Q: The target is a bAvd-like domain-containing protein from the Parcubacteria group, possibly a single domain of it: MARYDHTPIFQKAYILTVNVYKATSNFKREYKYTLGEKTKLLCNDLLDLIVVVNSAENKLELLEKLNNKLETLRIHLRLAFDLKAISRGQLGELNRQIEEIGRQIGGWQKWAHR

The starting design is a 72-residue minibinder: DDDAAMFELFANPDNQRALKKFFREFLKELAELLAKADDDDDDDDDDADFEALKAKFDRDFKKLMKKLRKNQ

The predicted pose of the binder on its target:
């Protein structure tokens, strides 16, 4: 561990995805196949975008799309909390994970400018 | 923050395909866990299963990274 390979954004995004899938699996049937499904699909989209950013000509544009999807995810999770589909603790923990990924997207944006 | 070496590794389309396949395999395992959780109302064992899946991902992802770096 003297040389650090910091936790890649891929691992953080996967862990977020697992946690979202777990949280939405407990939704009432009324929300599970609507809000829950859309929330899981946002996570799948994040994973897909992260994989292709570095091969794209328009890296900064894709990174901006990643940021927009993180904000959409944050909005969906707030709605889930307001509907009592997730707890305040779940909302807080998931938002913390989203914030960590957002910071790494910022580092990626700085790298892409070079 | 200091992701530059990893970002360069995954600029290679073959490495991107390997990572995408890796994610698909883990999403399949996650779907199987969710199917099991739907059949059982007891959540205590489910928490351990999710933690085990995350730990397996970490171990297997490190193996993938080592393999891709060797093939570079």
């Amino acid at each position: 561990m003297a040389r650090y390979d910091h936790t890649p954004i891929f691992q953080k995004a996967y862990i977020l995805t697992v946690n979202v899938y777990k949280a939405t699996s407990n939704f009432k049937r009324e929300y599970k196949y609507t809000l829950g499904e859309k929330t899981k699909l946002l996570c799948n989209d994040l994973l897909d975008l992260i994989v292709v950013v570095n091969s794209a000509e328009n890296k900064l544009e894709l990174l901006e799309k990643l940021n927009n999807k993180l904000e959409t995810l944050r909005i969906h999770l707030r709605l889930a909390f307001d509907l009592k589909a997730i707890s305040r603790g779940q909302l807080g923990e998931l938002n913390r994970q989203i914030e960590e990924i957002g910071r790494q997207i910022g580092g990626w944006q700085k790298w892409a400018h070079r | 923050d200091d992701d530059a070496a990893m970002f360069e590794l995954f600029a290679n389309p073959d490495n991107q395909r390997a990572l995408k396949k890796f994610f698909r395999e883990f999403l399949k395992e996650l779907a199987e866990l969710l199917a099991k959780a739907d059949d059982d109302d007891d959540d205590d064992d489910d928490d351990a299963d999710f933690e085990a899946l995350k730990a397996k991902f970490d171990r297997d992802f490190k193996k993938l990274m080592k393999k891709l770096r060797k093939n570079q």

How does it sit on the target?

A: The predictions give it no reliable placement. No binder here has been made or tested, so all structures and outcomes are computed.

Q: Quick check on F to Y at binder position 26: gain, loss, or wash?

A: A predicted wash, so the starting design remains the current lead. The change adds a hydroxyl to a ring in helix 2, and neither version settles on the target.

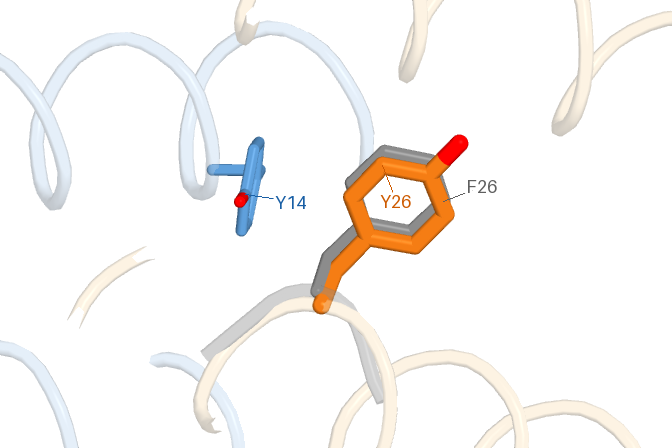
F to Y at position 26 near target Y14, with the old side chain gray, the new one orange and target residues blue. In every panel, a dashed line is a polar contact in that particular model; some don't hold up in repeat predictions, and the text doesn't count them.

Q: What happens to binding with A to E at position 4?

A: It is predicted to improve, and this design becomes the current lead. The binder now has a defined placement, with its new helix 1 glutamate forming a salt bridge to target R114. That charge pairing, impossible for alanine, may help anchor it.

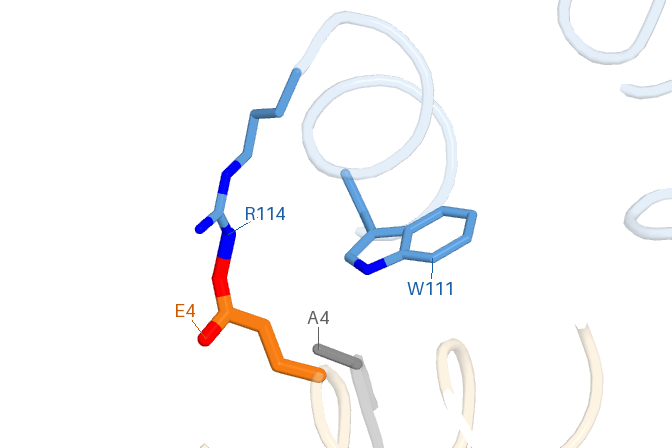
A to E at position 4, with target W111 and R114.

Q: With D to P at position 47, does the binder become less sticky?

A: Yes, less sticky in the prediction. Binder D47 only grazes target K22, yet with proline the whole placement becomes uncertain. Proline lacks a backbone amide hydrogen and may disturb helix 3.

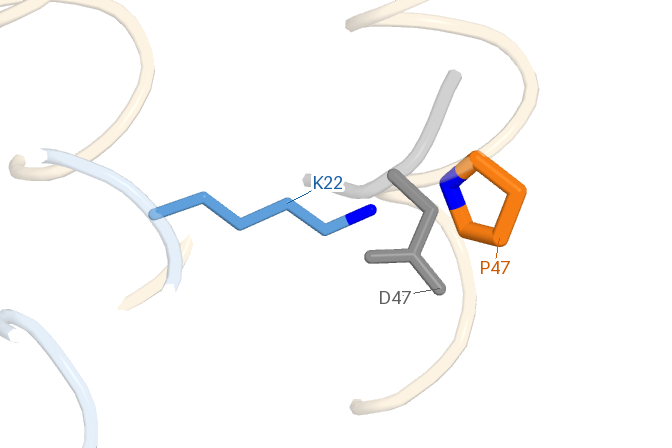
D to P at position 47, with target K22.

Q: Can I order F to V at position 7 with L to R at 30 without losing binding?

A: No, predicted binding drops sharply. In the current lead, binder F7 rests against target W108 and W111, and binder L30 against target V18 and Y21. The new design has no dependable placement. Losing the ring or putting charge into a hydrophobic contact could each be responsible.

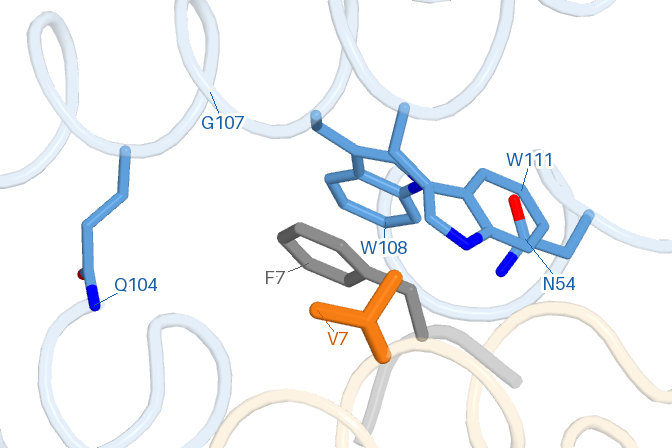
F to V at position 7, laid onto the earlier pose, with target N54, W108 and W111.

Q: Characterise the effect of L to Y at position 19 with L to M at 30.

A: Strongly unfavourable: modelled binding suffers. These helix 2 leucines cover target F10 and the target V18 and Y21 patch, respectively, and without them the binder finds no clear position. Both replacements are largely hydrophobic, so shape may matter, though neither is tested alone.

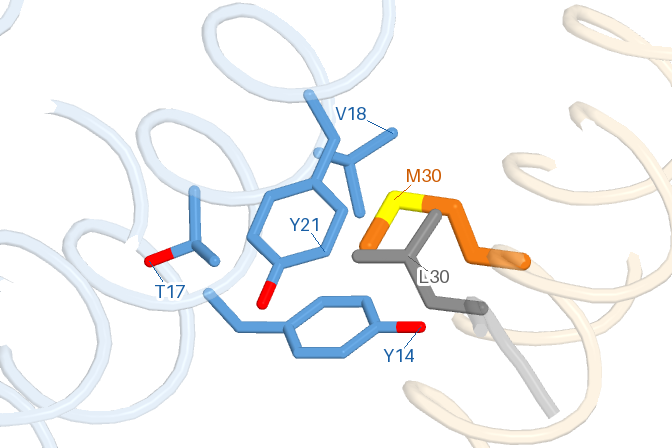
L to M at position 30, with target Y14, T17, V18 and Y21.

Q: K to R at position 20 with L to N at 30: gain, loss, or wash?

A: A large predicted loss, with no trustworthy placement. Arginine keeps the charge of the lysine that lies against target V51. Asparagine is the likelier culprit, since it puts a polar amide where leucine meets target V18 and Y21.

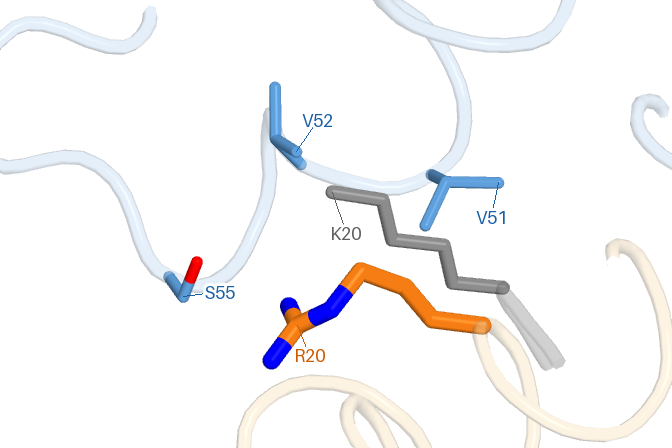
K to R at position 20, with target V51, V52 and S55.

Q: What happens with M to Q at position 6, K to R at 20 and L to F at 64?

A: Predicted binding improves greatly, and all three join the current lead. Binder M6 lies against target P8 and F10; glutamine keeps the P8 contact and hydrogen-bonds to the backbone of target I9. Binder R20 still meets target V51, while position 64 has no lasting contact either way. Elsewhere, binder F23 gains contact with target Y14. The new hydrogen bond plausibly helps, but the credit belongs to the set.

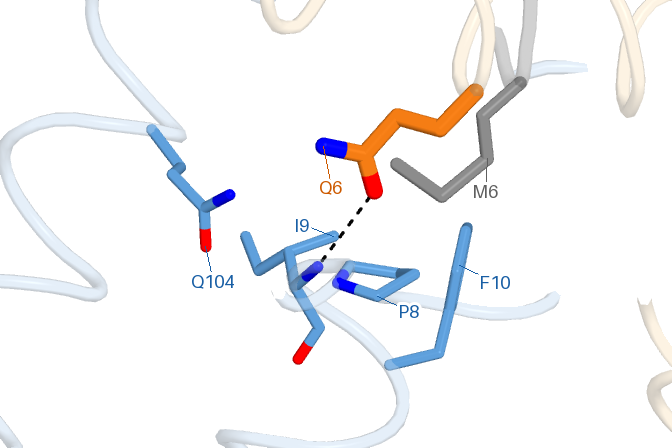
M to Q at position 6, with target P8, I9 and F10.

Q: With D to G at position 3, Q to N at 6 and L to A at 30, is the binder less sticky?

A: Yes, it is expected to be far less sticky, and its placement is unresolved. Glycine removes the side chain that hydrogen-bonds to target Q104, asparagine may fall short of target I9, and alanine offers little to target V18 and Y21. Any of these could contribute.

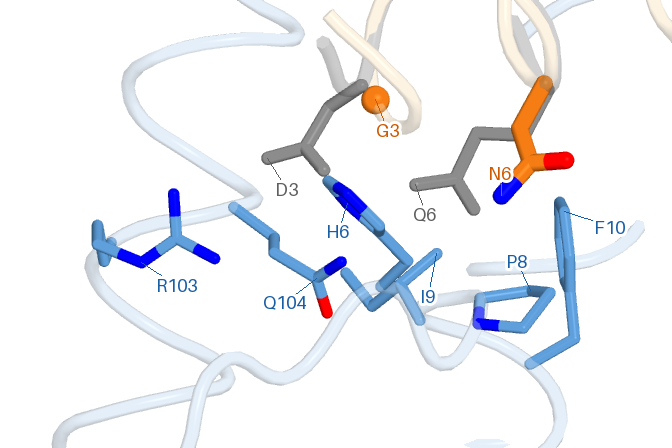
Q to N at position 6 and D to G at 3, laid onto the earlier pose, with target P8, I9 and Q104.

Q: Can I safely order Q to M at position 6, P to S at 13 and K to Q at 54?

A: No, computed binding falls steeply. Methionine regains target F10 but gives up the bond to target I9. In helix 3, binder Q54 keeps target I15 but loses lysine's contact with target V18 and hydrogen bond to N19. Position 13 makes no consistent contact in either form. The lost hydrogen bonds may explain part of the drop.

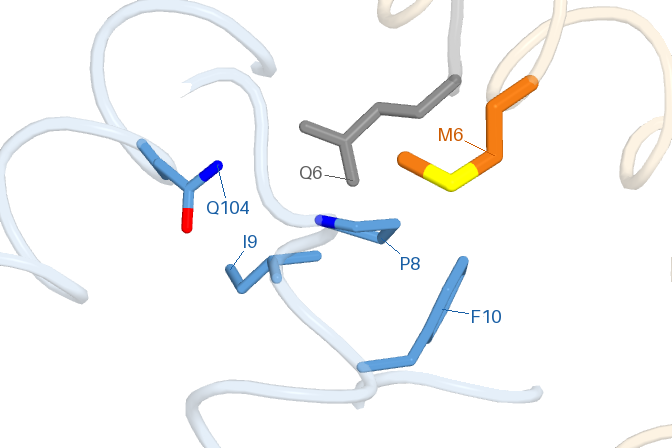
Q to M at position 6, with target P8, I9 and F10.

Q: Characterise the effect of D to N at position 3.

A: Strongly unfavourable for predicted binding. Aspartate hydrogen-bonds to target Q104, whereas asparagine merely rests against it. The two are similar in size, which suggests that the negative charge matters here, beside target R103.

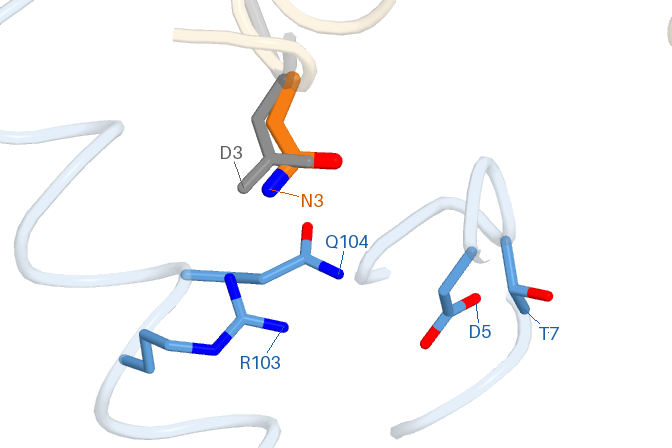
D to N at position 3, with target R103 and Q104.

Q: D to S at position 1 with D to L at 58: gain, loss, or wash?

A: A predicted gain, and both enter the current lead. Position 1, in a loop, has no stable contact before or after. Position 58 trades a hydrogen bond to target Q11 for packing against target Q11 and I15. Leucine probably suits that partly hydrophobic surface, though the serine may contribute too.

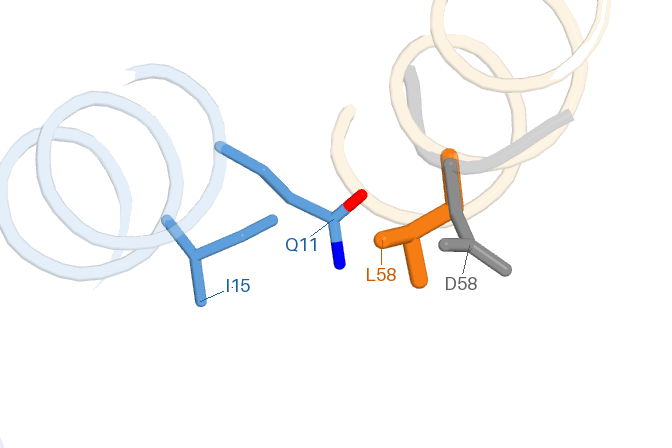
D to L at position 58, with target Q11 and I15.

Q: What happens with F to Y at position 50 and K to Y at 54?

A: Modelled binding gets much weaker, and the binder loses its defined position. Binder F50 nestles among target V18, Y21, K22 and S25, while binder K54 lies along target I15 and V18 and bonds to N19. An extra hydroxyl and a new ring may crowd this face.

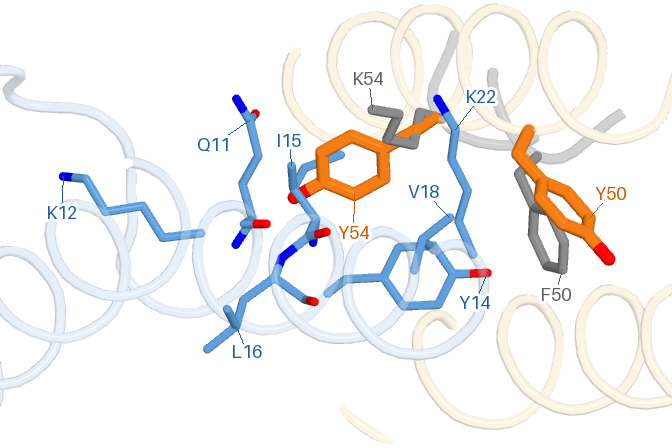
K to Y at position 54 and F to Y at 50, laid onto the earlier pose, with target I15, V18 and K22.

Q: With D to N at position 3 and A to S at 11, does the binder become less sticky?

A: Yes, much less, by prediction. In the current lead, binder D3 forms a salt bridge with target R103 and a hydrogen bond with Q104; asparagine only brushes the latter. Serine loses alanine's contact with target W111 and just grazes target N54. The lost charge is again a likely cause.

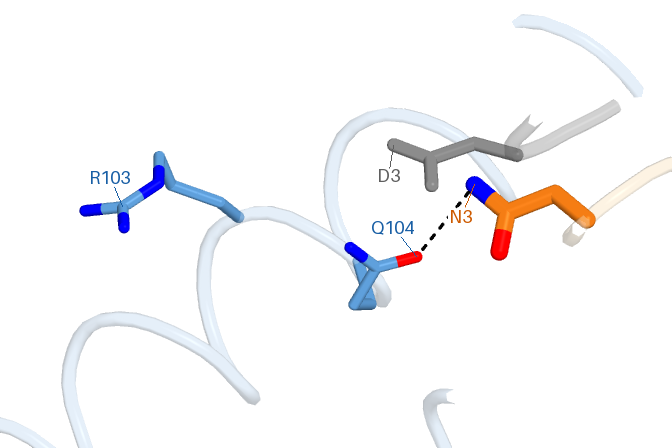
D to N at position 3, beside target R103 and Q104.

Q: Can I order L to Y at position 30 without worrying about binding?

A: No, binding is expected to drop. Leucine fits against target V18 and Y21, but tyrosine holds no persistent contact, perhaps because its ring is too large for the space.

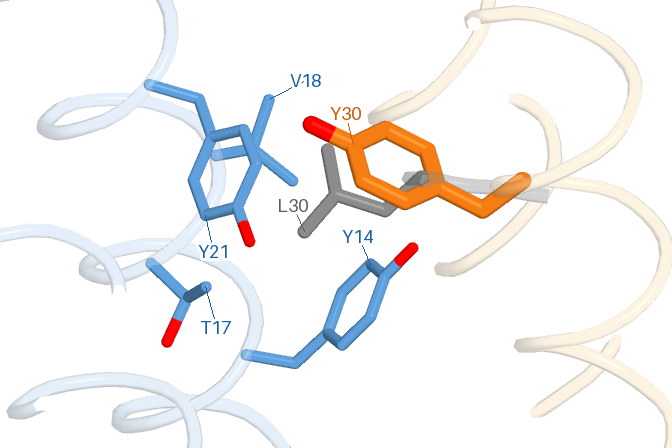
L to Y at position 30, with target Y14, T17, V18 and Y21.

Q: Characterise F to Q at position 26 with D to N at 38.

A: Neutral: predicted binding is about the same, and the current lead stays. Glutamine keeps phenylalanine's packing and backbone hydrogen bond with target Y14. At position 38, a salt bridge to target K32 becomes a hydrogen bond. Keeping both partners may explain the tolerance.

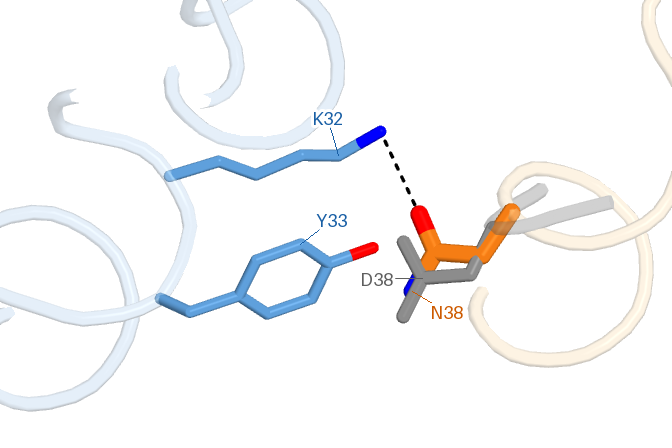
D to N at position 38, with target K32 and Y33.

Q: D to N at position 3, A to S at 11 and Q to N at 16: gain, loss, or wash?

A: A predicted loss. Binder N3 again gives up the bonds to target R103 and Q104, though binder S11 keeps contact with target W111. Shortening position 16 moves its hydrogen bond from the backbone of target N54 to that of V51. The drop is smaller than with the first two changes alone, so binder N16 may partly compensate.

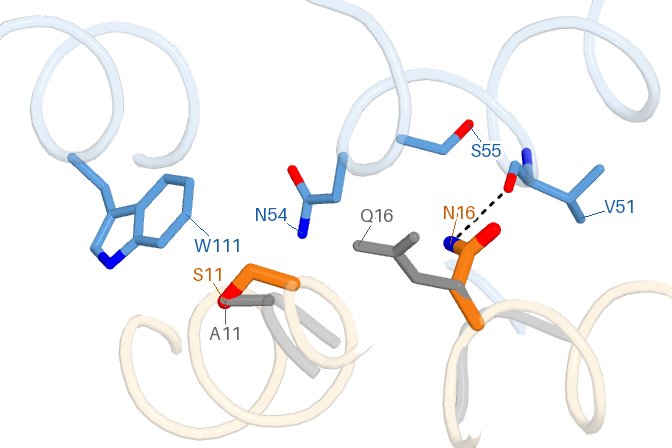
Q to N at position 16 and A to S at 11, with target V51, N54, S55 and W111.

Q: Which design is best overall?

A: The one carrying S1, E4, Q6, R20, L58 and F64. It is predicted to bind far better than the start, with a confidently modelled interface.

Its sequence is: SDDEAQFELFANPDNQRALRKFFREFLKELAELLAKADDDDDDDDDDADFEALKAKFLRDFKKFMKKLRKNQ

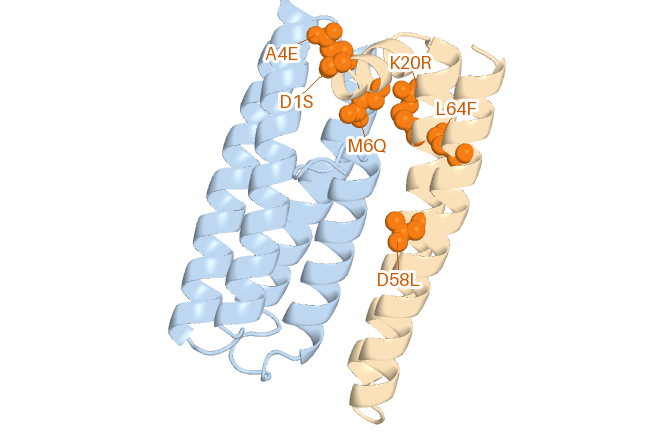
The final complex, with the target pale blue, the binder pale orange and side chains that differ from the start as orange spheres.

Q: What does this target want from a binder?

A: In helix 1, the predictions favour aspartate at position 3, facing target R103 and Q104, and glutamate at 4. In the final model, binder E4 lies against target W111, and binder E8 makes the salt bridge to target R114. Combined changes also point, less firmly, to glutamine at 6 for the target's backbone and an aromatic ring at 7 for its tryptophans.

In helices 2 and 3, they favour well-fitted hydrophobic side chains, especially leucine at 30 against target V18 and Y21. Every design replacing it fares worse, although only tyrosine is tried alone. Binder L19, F50, K54 and L58 also look worth keeping, on evidence from combined changes, while positions 26 and 38 tolerate amides. The predictions argue against removing the charge at 3, placing proline at 47, or putting tyrosines at both 50 and 54.